# Side-chain replacements in a nanobody designed against a Cognatishimia LprI-like protein

The target was the lysozyme inhibitor LprI-like N-terminal domain-containing protein from Cognatishimia.

Target sequence: MRILTFLLALLAAPVVADDLDCSNAMTQQAMNQCAHASYELADEELNRAYKLAVAQAREMDEYLQDGEEPAVTLLRDAQRAWIAFRDKACEVDSLVVRGGSMQPLIYAGCLEQQTRARTESLLAFAKGML

Starting nanobody, numbered sequentially along the chain: QVQLQESGGGLEQPGGSLRLSCATSGVTLPLKAMGWYRQAPGKQRELVATFYFDGNTVYADFVEGRFTISRDNAKNTVYLQMNGLRPEDTAVYYCHALFRIPGTNRYVIYWGQGTQVTVSS

Computed backbone of the complex, before any changes:
Amino acid sequence: MRILTFLLALLAAPVVADDLDCSNAMTQQAMNQCAHASYELADEELNRAYKLAVAQAREMDEYLQDGEEPAVTLLRDAQRAWIAFRDKACEVDSLVVRGGSMQPLIYAGCLEQQTRARTESLLAFAKGML
Amino acid sequence: QVQLQESGGGLEQPGGSLRLSCATSGVTLPLKAMGWYRQAPGKQRELVATFYFDGNTVYADFVEGRFTISRDNAKNTVYLQMNGLRPEDTAVYYCHALFRIPGTNRYVIYWGQGTQVTVSS
């Protein structure tokens, strides 16, 4: 009889409690948590915009000719390359405060800003095509 | 336009003391923290101390209780009292200030031009 030992992985949930006031964050921990939460909201908007852009690319691909690369494939490749660029560029931006608890703050702010800019580009693609 | 003006650097003997100060002007954004980084020749810039406007302070491990960051209650000015100076404390010391961008959870950092601290060996 084998005894299965379950290793309970403690998921480090962000301490974003009901007492966190992002309108008036006063500690570095609260500032970091609120900045990360704002990035997560921007990422959700990006994912919605990406789905709309994919839908437009699929409509374009209904007219795909032999030998043409599908618009859906090009869009997915561009999005993957953009994610890699965003993450590395924001890592570099945070180096001005390397070694301090402000580093995650600057990183998250950079991620949010770049993510909102990409969302606008994806929405423009989704709206501006036939 | 935010500007940071540092003063108090100079040449000191090992075991000596210096008091750095940093004053802000042109403040139009909510100021959340002020502090000090340092950069020695051939090294990366590193945190020294941060004063958060909630009253909390943070020090790098290498400070070992020798430095104290404080704030003038009436002004947006912070001080770094540096005691027990060592040759390895020789660096350019940069003041910084953290401001919140209103209506967001994004922040911007402004830097001073630096003040030289030299501790003779």
């Amino acid at each position: 009889m084998r005894i299965l030992t379950f290793l309970l992985a403690l998921l480090a949930a962000p301490v974003v409690a009901d007492d966190l006031d992002c309108s008036n964050a006063m500690t570095q921990q609260a500032m970091n948590q609120c900045a990360h939460a704002s990035y997560e909201l921007a990422d959700e908007e990006l994912n919605r915009a990406y789905k709309l852009a994919v839908a437009q690319a699929r409509e374009m691909d209904e007219y795909l000719q032999d030998g043409e690369e599908p618009a859906v494939t090009l869009l997915r490749d561009a999005q993957r390359a953009w994610i890699a660029f965003r993450d590395k560029a924001c890592e570099v931006d945070s180096l001005v405060v390397r070694g301090g608890s402000m580093q995650p703050l600057i990183y998250a702010g950079c991620l949010e800003q770049q993510t909102r800019a990409r969302t606008e580009s994806l929405l423009a693609f989704a709206k501006g095509m036939l | 336009q935010v500007q940071l003006q540092e003063s108090g650097g100079g040449l000191e003997q090992p075991g000596g003391s210096l008091r750095l100060s940093c004053a802000t002007s042109g403040v139009t954004l909510p100021l959340k923290a002020m502090g000090w980084y340092r950069q020695a020749p051939g090294k990366q810039r590193e945190l020294v101390a941060t004063f958060y406007f909630d009253g909390n302070t943070v020090y790098a491990d290498f400070v070992e209780g020798r430095f104290t960051i404080s704030r003038d209650n009436a002004k947006n000015t912070v001080y770094l009292q540096m005691n027990g100076l060592r040759p390895e404390d020789t660096a350019v010391y940069y003041c910084h200030a953290l401001f919140r961008i209103p209506g967001t959870n994004r922040y911007v950092i402004y830097w001073g031009q630096g003040t030289q601290v030299t501790v003779s060996s």

All structures and effects described here were computed, and none was confirmed by experiment.

## 1. Arg106His

Predicted affinity decreased with Arg106His in CDR3. In the starting design, which served as the first reference, the arginine lay against target Gly109 and Glu112 and formed a salt bridge with the latter, despite the nearby positive charge of target Arg116. The variant could not be placed reliably, but a shorter, mostly neutral histidine would probably not sustain that bridge.

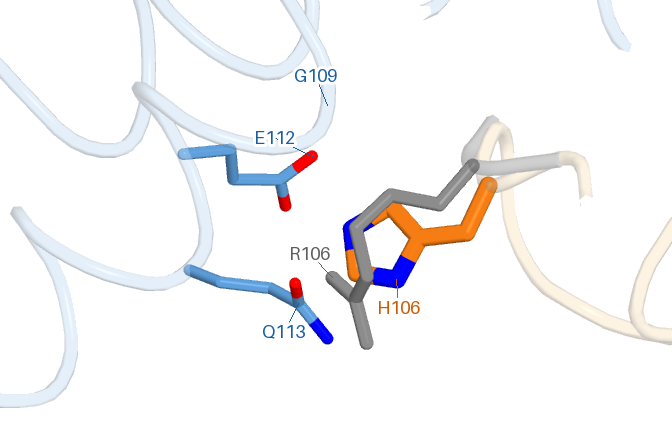
Arg106His near target Gly109, Glu112 and Gln113, with the old side chain in gray, the new one in orange and target residues in blue. The close-ups each come from a single predicted structure, whose polar contacts are dashed; the text follows the consensus of the predictions, so the two can differ.

## 2. Tyr52Gln

The CDR2 variant Tyr52Gln came out far behind in the prediction. The tyrosine had hydrogen-bonded to target Gln28 and Ser101 while resting against Gln28 and Met31. No dependable binding geometry emerged for the variant. Glutamine can also form hydrogen bonds, so the missing feature may have been the broad, rigid ring.

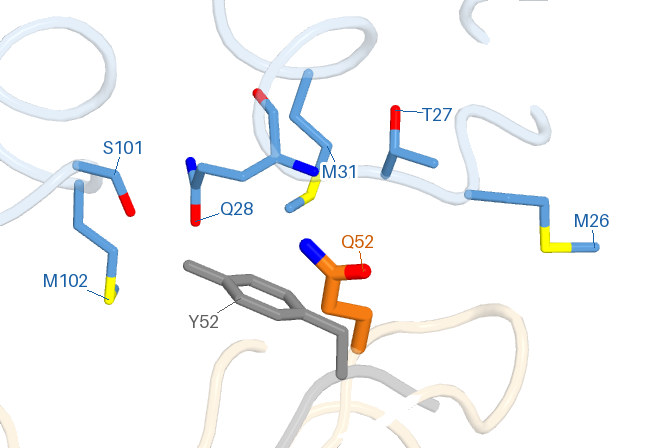
Tyr52Gln among target Met26, Thr27, Gln28, Met31, Ser101 and Met102.

## 3. Lys32Met/Asn105Gln

The predicted effect of Lys32Met/Asn105Gln was positive. In CDR1, methionine kept the lysine's contact with target Met31 and added Met26, plausibly because an uncharged chain suited these two nonpolar neighbours. In CDR3, the asparagine had touched target Cys34 and hydrogen-bonded to Ser38. The longer glutamine bonded instead to the target backbone at Cys22 and made contact with all three residues.

Elsewhere, binder Arg100 exchanged its hydrogen bonds to the target backbone at Cys22 and Ser23 for one at Ala25, and binder Gln44 lost its bond to target Arg98. Neither replacement could be credited separately, and both were carried into the new reference.

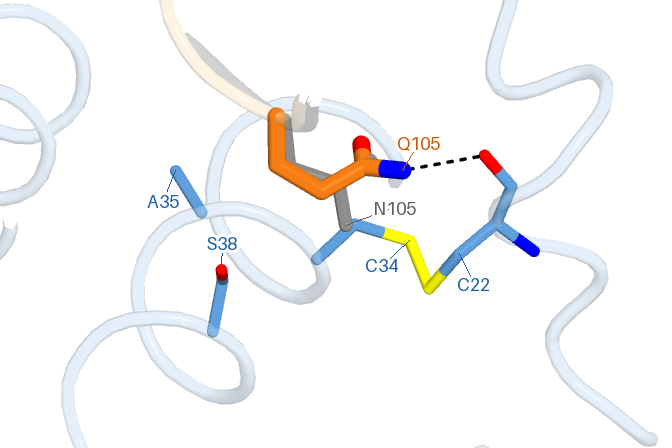
Asn105Gln beside target Cys22, Cys34, Ala35 and Ser38.

## 4. Thr50Asp

With Thr50Asp in CDR2, predicted affinity increased. Threonine had only grazed target Met102, whereas aspartate packed against it and hydrogen-bonded to both the backbone and the side chain of Ser101. A carboxylate can accept bonds from an amide and a hydroxyl at once, which probably suited this target loop.

The nanobody framework also engaged the loop more fully: Tyr37 gained bonds to the backbone of target Arg98 and Gly100, and binder Leu47 met Gly100. These gains apparently outweighed the loss of binder Tyr52's bond to target Gln28 and of binder Leu98's contacts with target Met31 and Leu105. This variant became the reference.

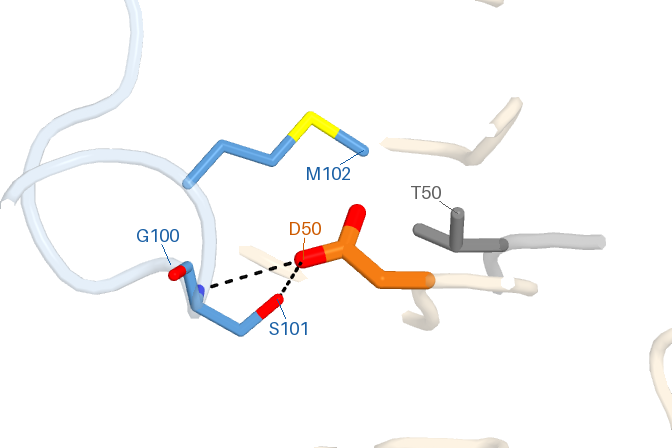
Thr50Asp next to target Gly100, Ser101 and Met102.

## 5. Leu98Phe/Gln105Phe

Leu98Phe/Gln105Phe, both in CDR3, came out behind the reference in the prediction. Binder Leu98 had contacted only target Met102, and phenylalanine also reached Met31, Leu105 and Ile106. Binder Phe105 added target Ala35 to the glutamine's contacts but could not keep the hydrogen bond to the Cys22 backbone. Binder Gln44 regained its bond to target Arg98. Wider contact was thus not enough. The lost backbone bond or crowding by the rings may have been responsible, and neither replacement was kept.

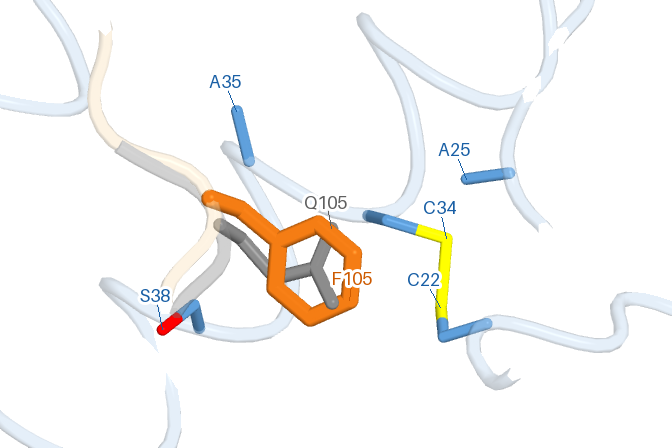
Gln105Phe with target Cys22, Ala25, Cys34, Ala35 and Ser38.

## 6. Ala33Tyr/Ile109Leu

Ala33Tyr/Ile109Leu had a strongly negative predicted effect. In CDR1, tyrosine settled against target Met102, which alanine had scarcely reached. In CDR3, isoleucine had fitted against target Val97, Met102 and Ile106, but leucine only brushed Val96 and Val97.

Binder Tyr37 lost its bonds to target Arg98 and Gly100, and binder Asp50 lost its packing against Met102, although binder Tyr52 recovered its bond to target Gln28. Either the added bulk or the altered branching could have disturbed the fit around the target loop.

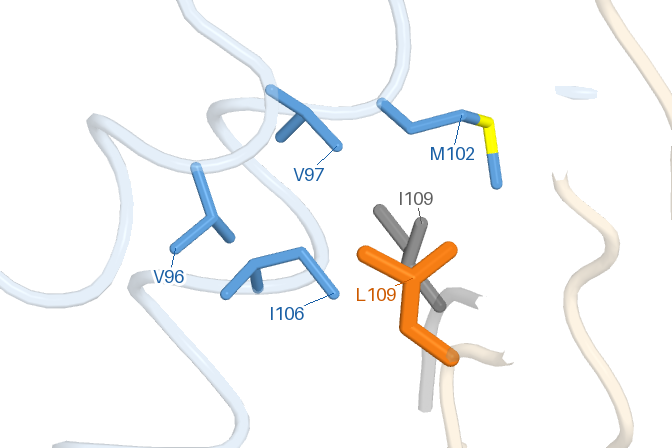
Ile109Leu near target Val96, Val97, Met102 and Ile106.

## 7. Tyr107Ile

Predicted affinity decreased sharply with Tyr107Ile in CDR3. The tyrosine had lain against Met31 and Leu105, two nonpolar residues on target helices. The modelled complex was too uncertain for new contacts to be assigned. A shorter, branched side chain may have been unable to span the surface that the ring had covered.

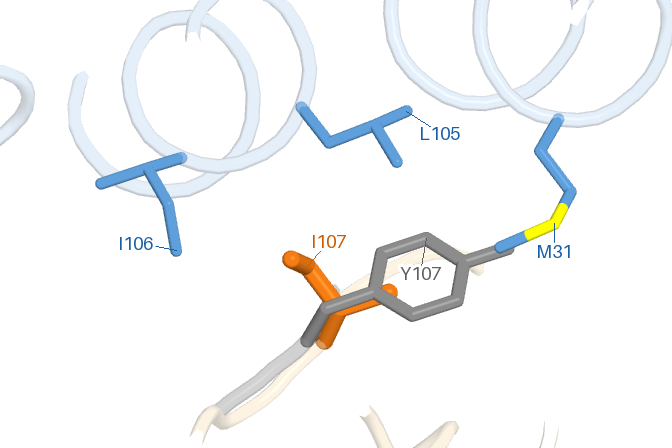
Tyr107Ile alongside target Met31, Leu105 and Ile106.

## 8. Leu98Ile/Tyr107Phe

The prediction put Leu98Ile/Tyr107Phe far behind the reference. Both positions kept their partners, with binder Ile98 against target Met102 and binder Phe107 against target Met31 and Leu105, so the local contacts did not explain the result.

The losses lay elsewhere. Binder Tyr37 no longer bonded to target Gly100, and binder Asp50 lost its bond to the target Ser101 backbone and its contact with Met102. Small changes in CDR3 may have shifted how the nanobody sat on the loop.

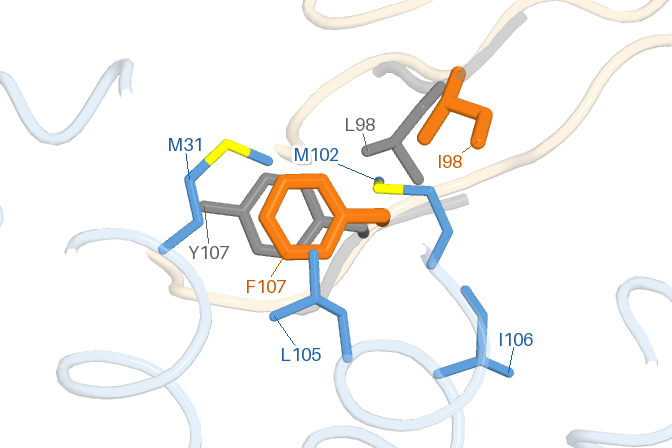
Leu98Ile/Tyr107Phe with target Met31, Met102, Leu105 and Ile106.

## 9. Tyr52Arg

For Tyr52Arg, the predicted effect was negative and large. In the reference, the tyrosine contacted target Gln28, Met31, Ser101 and Met102 and hydrogen-bonded to Ser101. Arginine bonded to both Gln28 and Ser101 but touched neither methionine. Binder Asp50, Val58 and Arg100 also lost their packing against target Met102, Ser101 and Ala25, respectively. Together with Tyr52Gln, this suggested that polar groups could not substitute for the ring's nonpolar surface.

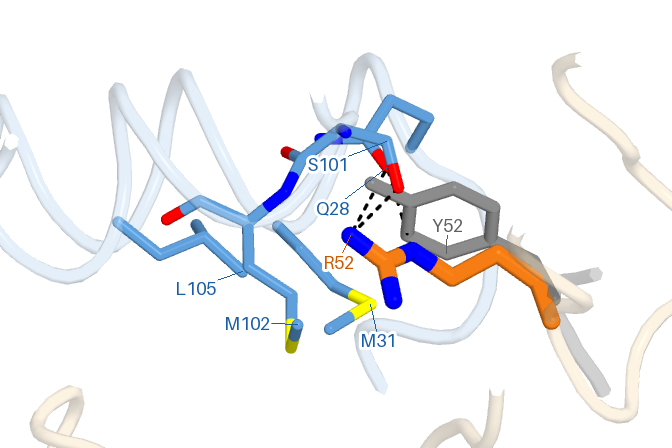
Tyr52Arg among target Gln28, Met31, Ser101, Met102 and Leu105.

## 10. Asp50Glu

Asp50Glu left predicted affinity essentially unchanged. Glutamate preserved both hydrogen bonds to target Ser101 and lay along Gly100, Ser101 and Met102. Meanwhile, binder Tyr52 and Val58 lost their packing against Ser101, as did binder Arg100 against target Ala25. The carboxylate appeared to matter more than the length of the chain carrying it. The reference retained Asp50.

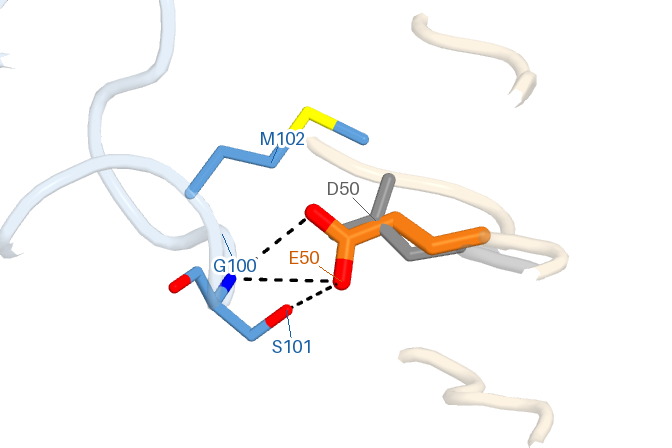
Asp50Glu beside target Gly100, Ser101 and Met102.

## 11. Tyr52Arg/Asp54Leu

A large decrease in predicted affinity followed Tyr52Arg/Asp54Leu in CDR2. Of the tyrosine's four target partners, arginine kept only Gln28, and leucine hardly reached target Thr27, against which the aspartate had rested. Binder Asp50 and Val58 lost packing against target Met102 and Ser101, respectively, and the salt bridge from binder Arg106 to target Glu112 disappeared. Because Tyr52Arg alone had already fallen far behind, the contribution of Asp54Leu remained unclear.

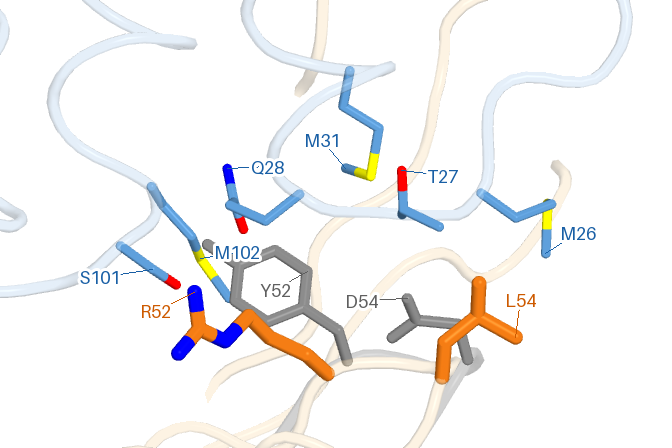
Tyr52Arg/Asp54Leu near target Met26, Thr27, Gln28, Met31, Ser101 and Met102.

## 12. Leu98Ile/Arg106Lys

Leu98Ile/Arg106Lys came out far behind in the prediction. In the reference, binder Leu98 touched target Met102, and binder Arg106 combined its salt bridge to target Glu112 with a hydrogen bond to Gln113. The variant yielded no trustworthy arrangement of the two proteins. Lysine keeps the charge but lacks the branched guanidinium group that may be needed to engage both partners. However, Leu98Ile had also been present in variant 8 and could equally have caused the decrease.

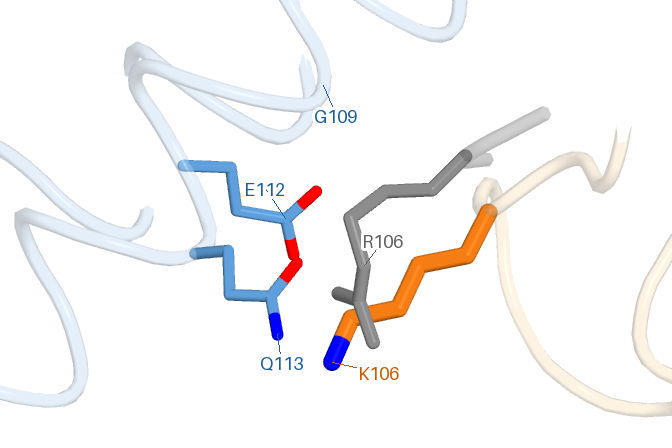
Arg106Lys next to target Gly109, Glu112 and Gln113.

## 13. Ala33Met/Tyr107Leu

The predicted effect of Ala33Met/Tyr107Leu was strongly negative. The alanine had sat at the edge of target Met102, and the tyrosine had covered target Met31 and Leu105. The new side chains could not be positioned with confidence. The result resembled variants 6 and 7, and was compatible with a cost from enlarging binder position 33, removing the ring at 107, or both.

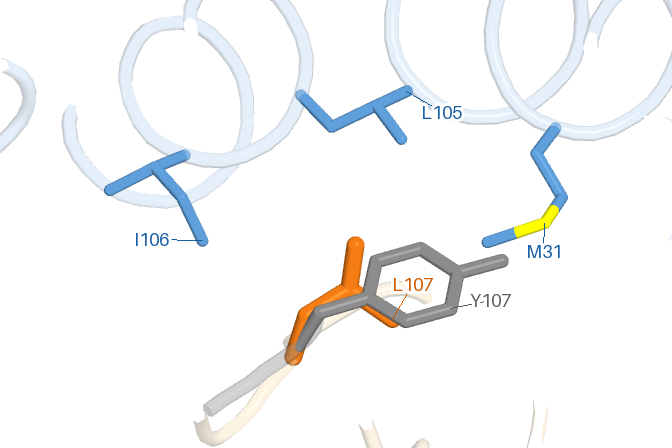
Tyr107Leu with target Met31, Leu105 and Ile106.

## 14. Asp50Thr/Tyr52Ile

Predicted affinity decreased greatly with Asp50Thr/Tyr52Ile. Restoring threonine removed both of the aspartate's bonds to target Ser101 and left only a marginal contact with Met102. Isoleucine still met target Gln28 and Met102 but lacked the tyrosine's contact with Met31 and its bond to Ser101. Binder Tyr37 lost its bonds to target Arg98 and Gly100, and binder Val58 parted from Ser101. The hydrogen bonds gained in variant 4 were thus undone, and removing the ring probably added to the cost.

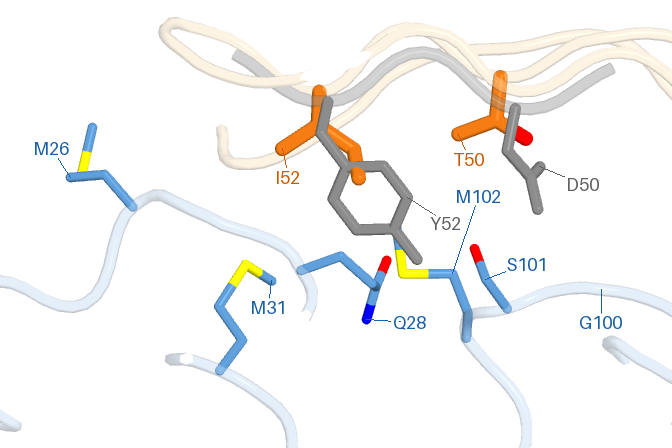
Asp50Thr/Tyr52Ile among target Met26, Gln28, Met31, Gly100, Ser101 and Met102.

## 15. Tyr52Ala/Val58Tyr

In the prediction, the CDR2 variant Tyr52Ala/Val58Tyr fell far behind the reference. Alanine made only glancing contact with target Gln28 and Met31, while binder Tyr58 touched target Ser101, as valine had, and gained no new partner. Binder Asp50 lost its packing against target Met102, and binder Arg100 lost both its bond and its packing at target Ala25. Given the other replacements at position 52, the missing ring was the likelier cause, although Val58Tyr was not tested alone.

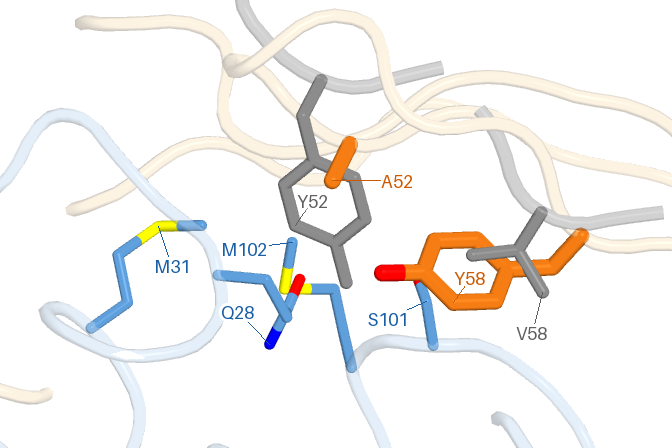
Tyr52Ala/Val58Tyr near target Gln28, Met31, Ser101 and Met102.

## Final design and predicted preferences of the target

The best design was variant 4, carrying Lys32Met/Thr50Asp/Asn105Gln. It came out far ahead of the starting nanobody in the prediction, and its interface was modelled with moderate confidence.

Final sequence: QVQLQESGGGLEQPGGSLRLSCATSGVTLPLMAMGWYRQAPGKQRELVADFYFDGNTVYADFVEGRFTISRDNAKNTVYLQMNGLRPEDTAVYYCHALFRIPGTQRYVIYWGQGTQVTVSS

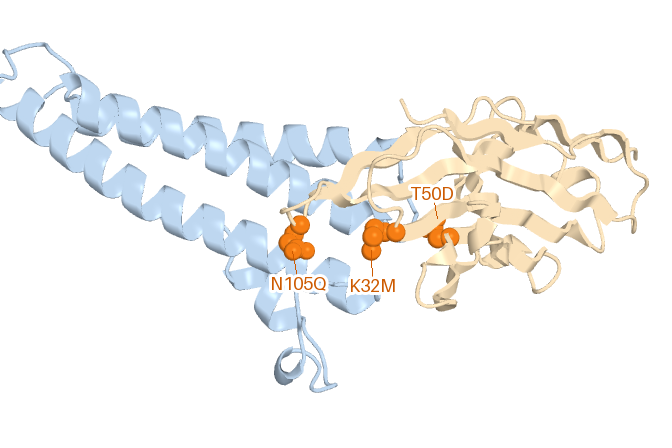
The whole final complex, with the target in pale blue, the nanobody in pale orange and the side chains that differ from the start as orange spheres.

The predictions favored a binder that hydrogen-bonded to the target loop from Val97 to Ser101 while covering the nonpolar side chains of Met31, Met102, Leu105 and Ile106. Single replacements gave the clearest evidence at four binder positions. Position 50 favored a carboxylate, either aspartate or glutamate, facing target Ser101. Tyrosine was preferred at 52, where it combined a bond to that serine with methionine packing, and at 107, where it spanned target Met31 and Leu105. Arginine was preferred at 106, opposite target Glu112 and Gln113.

Binder Met32 and Gln105 were favored as a pair, supplying nonpolar contact and a bond to the target backbone. Framework Tyr37 was never replaced, but it bonded to the loop backbone in the final model.

The predictions argued against removing the rings at binder positions 52 and 107 or placing histidine at 106. Less directly, paired replacements argued against enlarging Ala33, reshaping Leu98 or Ile109, or placing phenylalanine at 105. Neither close chemical similarity nor added bulk reliably preserved predicted affinity.